# Designing a nanobody against a LAGLIDADG homing endonuclease

The target was a LAGLIDADG homing endonuclease from Coccomyxa viridis.

Target sequence: MGRYQHKMDSEDIVDKLRYVAGFFDIAGDARIEKGTRLLVSIDRPLASRPNLMRIKEMFGGLVLPSTRGWCVWKVYDDDAIRFVRFIKPHTRIKRRQLEAAEGFSMPASDIRLRRAA

Starting nanobody (numbered sequentially, without an antibody scheme): QVQLQESGGGLVQAGGSLRLSCAASGRTYSIALMGWFRQAPGKEREFVAAIYTVLGSTYDADSVKGRFAISRDNAKNTVYLQMNSLKPEDTAVYYCAASERFFGPGDAEAYDYWGQGTQVTVSS

The predicted pose of the binder on its target:
Amino acid sequence: MGRYQHKMDSEDIVDKLRYVAGFFDIAGDARIEKGTRLLVSIDRPLASRPNLMRIKEMFGGLVLPSTRGWCVWKVYDDDAIRFVRFIKPHTRIKRRQLEAAEGFSMPASDIRLRRAA
Amino acid sequence: QVQLQESGGGLVQAGGSLRLSCAASGRTYSIALMGWFRQAPGKEREFVAAIYTVLGSTYDADSVKGRFAISRDNAKNTVYLQMNSLKPEDTAVYYCAASERFFGPGDAEAYDYWGQGTQVTVSS
């Protein structure tokens, strides 16, 4: 009875991350806008808007209409870097895209500190 | 649905140390982020430190960097704030906070649950 409680926090959050990673693998994109801003987005039909709102609730950003019958969730910069770091371990199809986005987004000072340690 | 209880506050002389604890109970399995904020009388509440439950990443405010350290135990229901080299300007009520969201750790609006606070007083 009591031994189940100390494991439950991690598994529930991990399940939520797996849920979001599934949407990212199907319809997500991570790219650098104008050479300086990381953008993460997930494009879905309007019927899936409640799923995008759940992702916004977890990670911030905006849910906007896009082309006819579609909507998009978008997040930028530090919020996008946070998304990449938490979702990447749970992706299967787009993991390499997230690895590249994470590596590109590291500031030069962080790179020097990592190499010195 | 989540209750937070701070402890470990008190009176300490400048240059001293304290360790604050925050115990979470209730539906703790949904918590993604836990943090500490502080509020001195007549001032705005300010971010002190935070930790993400899954990756364990920590973030500190510039005003406490190098002096304070947030951590959590292996059971993942309790976070600690180790406060070293305390100064009179660290005097405040310290609040534990928790969020189900992965928003920026310094944004108080991202935190859904708050403790009642614990007083820290640093005498000169």

All structures and effects on binding were inferred from computed predictions, and none was measured.

## Step 1: L55D

What L55D did to predicted binding was strengthen it greatly. In CDR2, the binder's L55 had rested against target F86. Aspartate kept that contact and added a salt bridge to target R85, so an acid probably suited this spot beside a positive charge. The pose also shifted, giving binder Y52 a hydrogen bond to target R82 and binder E100 a salt bridge to target K16. This variant became the current lead.

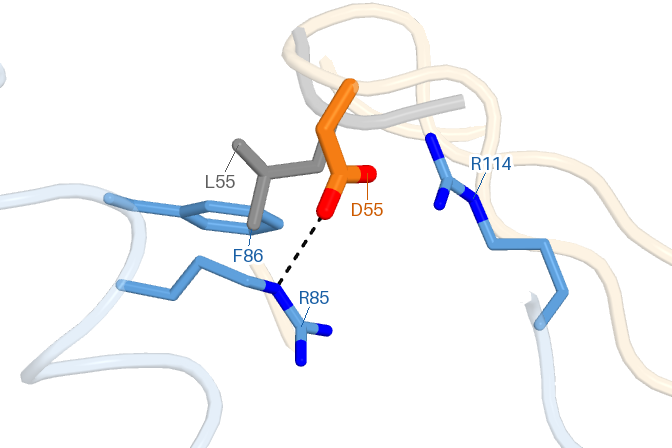
L55D near target R85 and F86, with the old binder laid onto the new pose, the old side chain gray, the new one orange and target residues blue. Only one of the repeated predictions is pictured each time, with dashes for its possible hydrogen bonds; a bond that most other predictions lack is treated as absent in the text.

## Step 2: Y59F/F102W

Against the current lead, Y59F/F102W was predicted to make a far poorer binder. Binder Y59 in CDR2 had hydrogen-bonded to target R82, while F102 in CDR3 had nestled among target I13, L17, M58, F59 and F86. The variant could not be placed reliably and was dropped. Either the missing hydroxyl or the bulkier tryptophan could have been responsible.

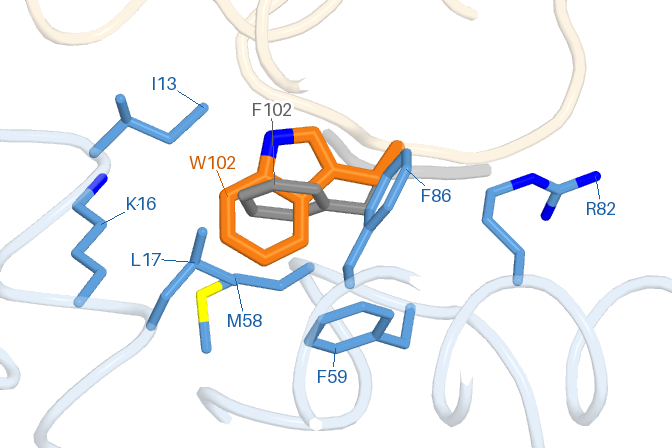
F102W among target I13, L17, M58, F59 and F86.

## Step 3: E100Y

Modelled binding by the E100Y variant resembled that of the current lead. This CDR3 position traded its salt bridge with target K16 for packing against target Q5 and M8. As the pose shifted, binder Y59 gained a hydrogen bond to target R85. The gains may have offset the lost charge pair, and the lead kept E100.

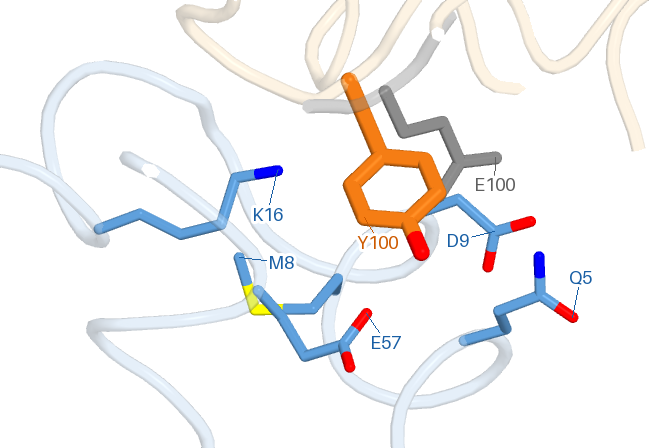
E100Y with target Q5, M8 and K16.

## Step 4: D55A/F103Y

According to the structural model, D55A/F103Y sharply decreased binding. Binder D55 had paired with target R85, and F103 in CDR3 had lain against target M58, F59 and G60. The variant took a different pose, with A55 only grazing target I13, K16 and M58, and Y103 brushing target S10. Losing the salt bridge plausibly contributed, but the two changes were not separated, and neither was kept.

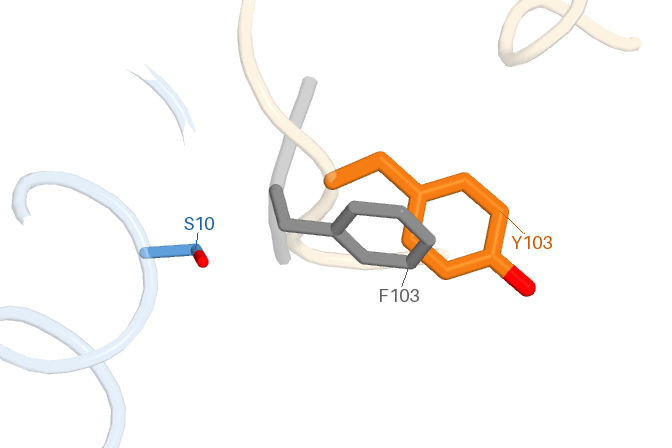
F103Y near target S10, with the old binder laid onto the new pose.

## Step 5: G56E/S57H/F102W

The prediction suggested that G56E/S57H/F102W bound far less strongly than the current lead. In the binder's CDR2, G56 had made no lasting contact and S57 had only skimmed target R85, whereas F102 had been central to the interface. No dependable pose emerged, and the lead stood. Sharing F102W with step 2 hinted that tryptophan fitted the target's hydrophobic patch poorly, although it was never tried alone.

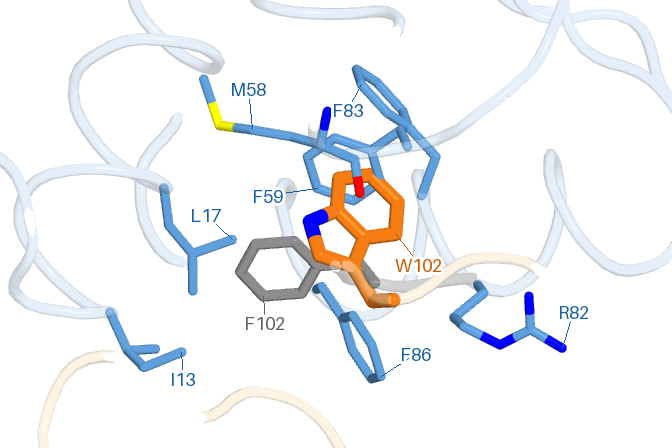
F102W near target I13, L17, M58, F59 and F86, with the variant laid onto the earlier pose.

## Step 6: D55E/Y59W/F103H

What D55E/Y59W/F103H did to computed binding was weaken it severely. It lengthened the acid paired with target R85, removed the tyrosine bonded to target R82, and put a more polar ring where F103 had met target M58, F59 and G60. The resulting pose was too uncertain to show which mattered, and all three changes were discarded.

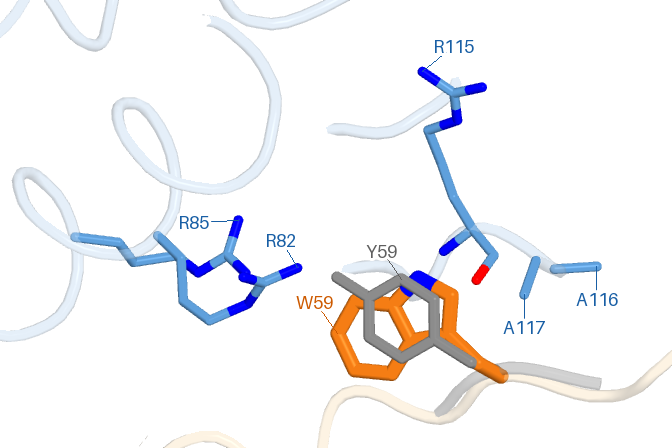
Y59W near target R82 and R85, with the variant laid onto the earlier pose.

## Step 7: Y29H/F103W

Against the current lead, Y29H/F103W was predicted to make a better binder. In CDR1, H29 kept the tyrosine's contact with target D12 and its backbone hydrogen bond with I13, stopped packing against E11, and added a hydrogen bond to the backbone of target S10. Binder W103 stayed against target F59 and G60, exchanging contact with M58 for a hydrogen bond to the backbone of target E57. Both new rings carry an NH able to bond to a backbone carbonyl, though this step alone could not divide the credit. Both changes were carried forward.

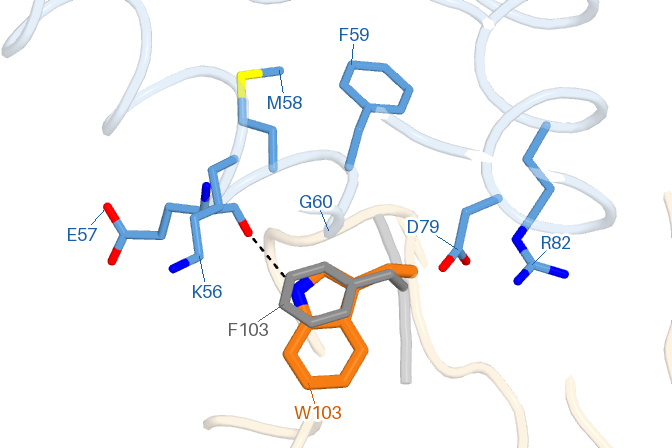
F103W with target E57, M58, F59 and G60.

## Step 8: A110K

Predicted binding by the A110K variant trailed that of the current lead. Neither residue at this CDR3 position touched the target consistently. Elsewhere, binder R101 gained contact with target M58, and binder W103 with target E57. The contacts did not explain the decline, and the lead kept A110.

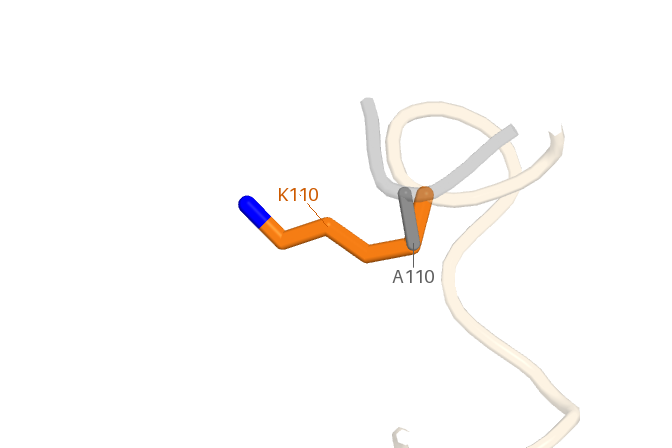
A110K, with no target residue close enough to be drawn.

## Step 9: R27N/H29Y/A32V

According to the structural model, R27N/H29Y/A32V decreased binding. Within CDR1, N27 lost the arginine's faint contact with target D9 and S10, while V32 met target I13 as alanine had. Binder Y29 still touched target D12 but lacked both hydrogen bonds of H29. In the shifted pose, binder S30 and Y59 gained hydrogen bonds to target K16 and R85 respectively, and binder V54 left target L17. The losses apparently outweighed the gains, and the lead stood.

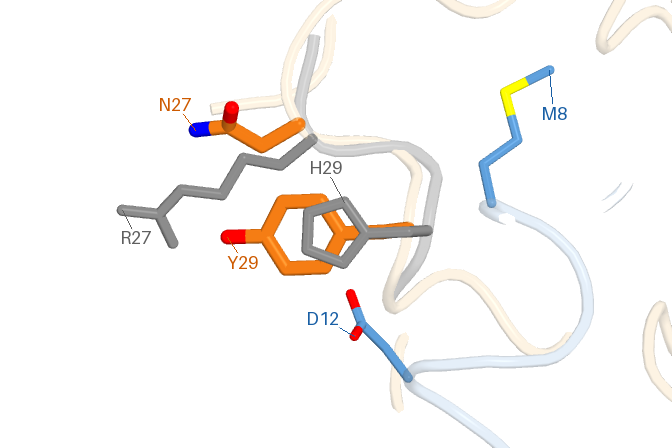
H29Y and R27N near target M8 and D12, with the old binder laid onto the new pose.

## Step 10: S57V/F102L/W103Y

In the model, S57V/F102L/W103Y seemed to bind far less strongly than the current lead. Binder V57 settled against target R85, but L102 lost contact with target L17 and the backbone hydrogen bond to target R82. Binder Y103 lay on target M58, F59 and G60 without bonding to E57, and binder H29 lost its bond to target S10. Leucine may have covered the hydrophobic patch less fully, though its effect was not isolated. Nothing was kept.

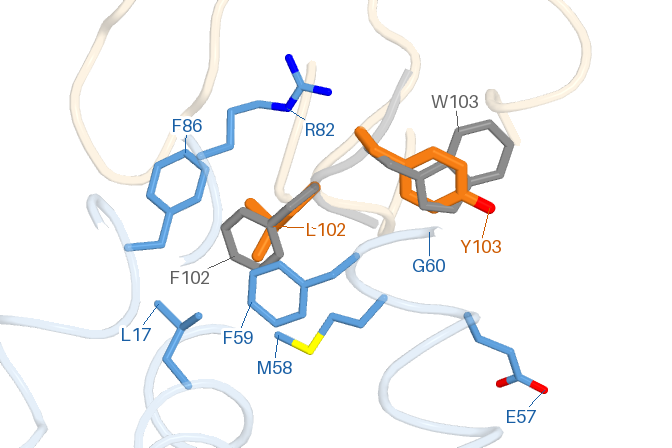
F102L and W103Y with target L17, E57, M58, F59 and R82.

## Step 11: D55A/W103P

The predicted effect of D55A/W103P was to weaken binding greatly. Binder A55 touched target F86 just as D55 had, since this lead's model showed no salt bridge there. Binder P103 gave up the tryptophan's contacts with target E57, F59 and G60 for a backbone hydrogen bond to target R82. The pose moved, bringing binder R101 onto target M58 but costing binder H29 its bond to S10 and binder Y52 its contact with R82. Replacing a broad ring with rigid proline may have disturbed CDR3, although D55A could also have contributed. Both were dropped.

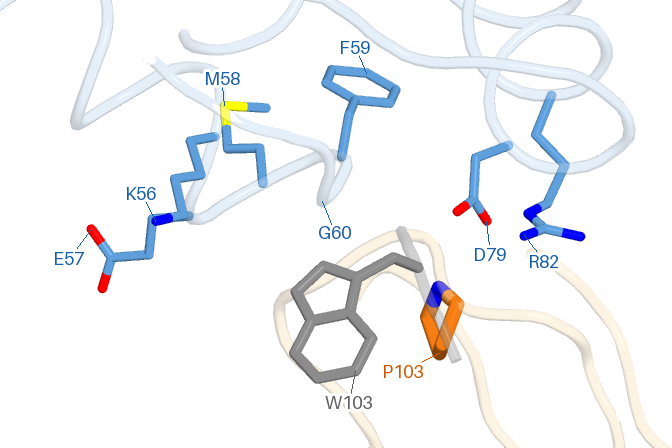
W103P with target E57, F59, G60 and R82.

## Step 12: Y59N/F102L

Against the current lead, Y59N/F102L was predicted to give a much poorer binder. The shorter N59 no longer reached target R82, and L102 kept its backbone hydrogen bonds but lost target I13 and L17. Binder R27 gained a salt bridge to target E11, while binder H29 lost its bond to target S10. Reduced reach at either changed position was a plausible cause, and the lead stood.

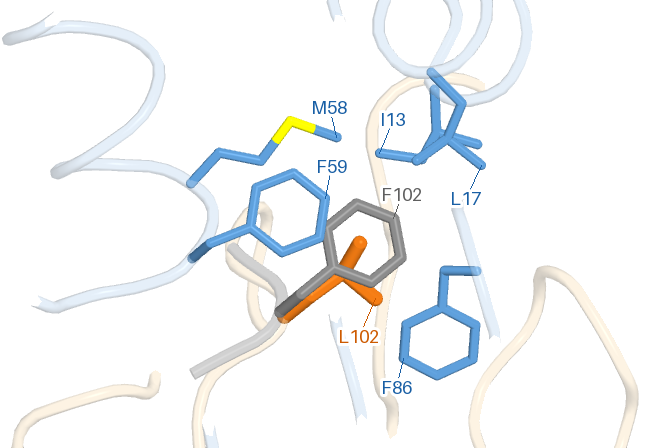
F102L among target I13, L17, M58, F59 and F86.

## Step 13: F102Y

Computed binding by the F102Y variant fell behind that of the current lead. Tyrosine kept all the phenylalanine's contacts, but the pose shifted. Binder Y59 gained a bond to target R85 and binder R101 met target M58, while binder H29 and Y52 lost their holds on target S10 and R82. The added hydroxyl was probably unwelcome among hydrophobic side chains, and F102 stayed.

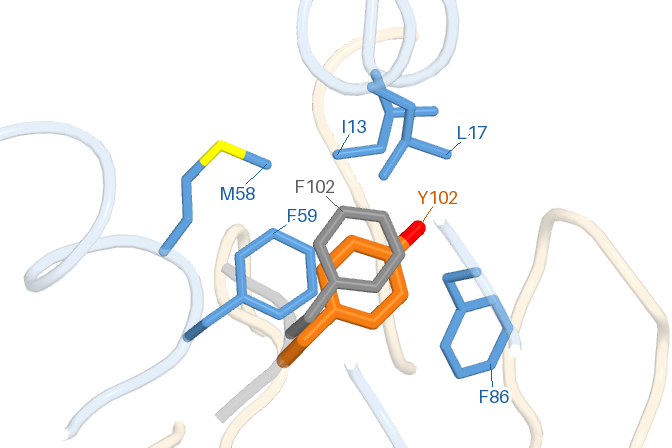
F102Y among target I13, L17, M58, F59 and F86.

## Step 14: A32M/Y52V

According to the structural model, A32M/Y52V greatly decreased binding. The binder's small A32 had sat against target I13, and its Y52 ring in CDR2 against target R82 and F86. With no trustworthy pose for the variant, crowding by methionine and loss of the ring both remained possible causes. Neither change was kept.

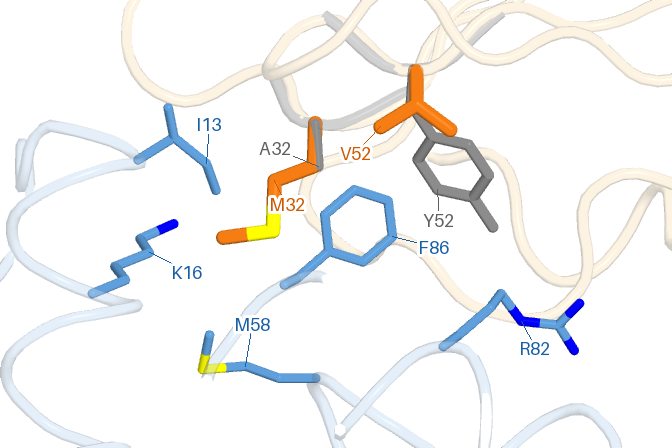
Y52V and A32M near target I13, R82 and F86, with the variant laid onto the earlier pose.

## Step 15: W103F

The prediction suggested that W103F bound about as strongly as the current lead. Phenylalanine lost the hydrogen bond to target E57 but covered target M58 as well as F59 and G60, while binder A32 slipped off target I13. That bond thus looked dispensable, pointing to Y29H as the likelier source of the gain in step 7. The lead kept W103.

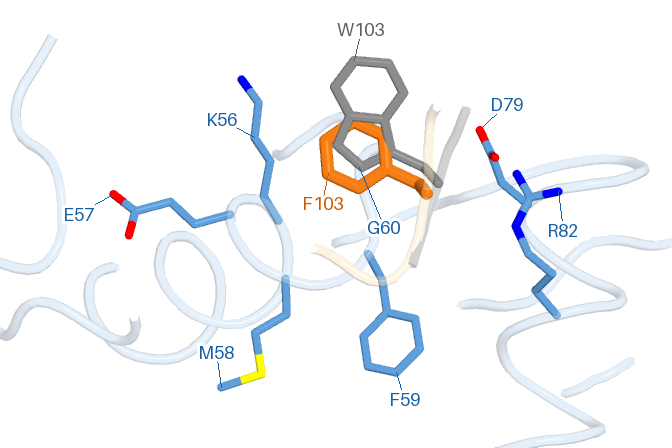
W103F with target E57, M58, F59 and G60.

## Step 16: S57Y/P105T/A110K

What S57Y/P105T/A110K did to predicted binding was strengthen it. Binder Y57 only brushed target R85, T105 in CDR3 touched target R82 more lightly than proline had, and K110 made no lasting contact. Binder F102 gained contact with target K16, while binder H29 lost its bond to target S10 and binder A32 left target I13. These contacts did not clearly explain the gain. A110K alone had been unfavorable, so the benefit presumably came from the other changes or the combination. All three were kept.

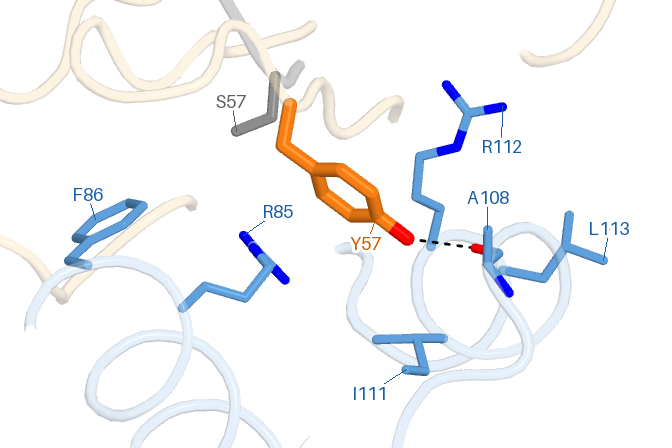
S57Y with target R85, F86 and R112.

## The resulting design

The best design carried Y29H/L55D/S57Y/F103W/P105T/A110K. It was predicted to bind far better than the starting nanobody, with a confidently modelled interface.

Final sequence: QVQLQESGGGLVQAGGSLRLSCAASGRTHSIALMGWFRQAPGKEREFVAAIYTVDGYTYDADSVKGRFAISRDNAKNTVYLQMNSLKPEDTAVYYCAASERFWGTGDAEKYDYWGQGTQVTVSS

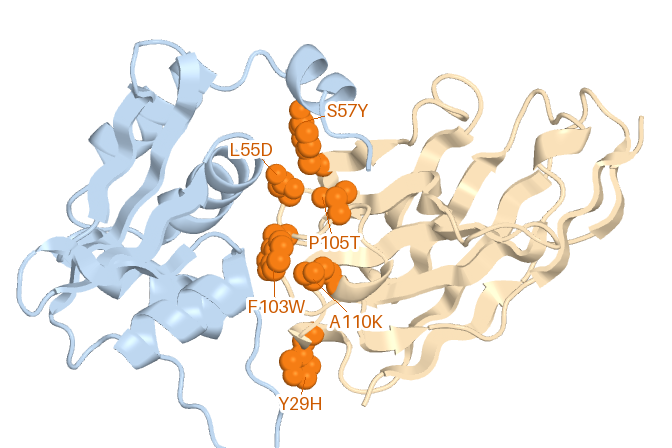
The whole final complex, with the target pale blue, the binder pale orange and the side chains that differ from the start as orange spheres.

## What this target wants from a binder

The predictions favored phenylalanine at binder position 102, set into the helical patch of target I13, L17, M58, F59 and F86 and held by backbone hydrogen bonds to M58 and R82. At binder position 103, tryptophan and phenylalanine served about equally over target F59 and G60.

Around that core, they favored aspartate at binder position 55, facing target R85, and probably histidine at binder position 29, beside target D12 and I13. Binder Y52, V54 and Y59 supplied further contacts around target L17, R82 and F86. Binder E100 paired with target K16 but tolerated tyrosine.

The predictions argued against tyrosine at binder position 102 and against A110K alone. Tryptophan or leucine at 102, histidine, tyrosine or proline at 103, larger residues at 32, and replacements of binder Y52, D55 or Y59 also looked best avoided, although these were seen only in combination with other changes.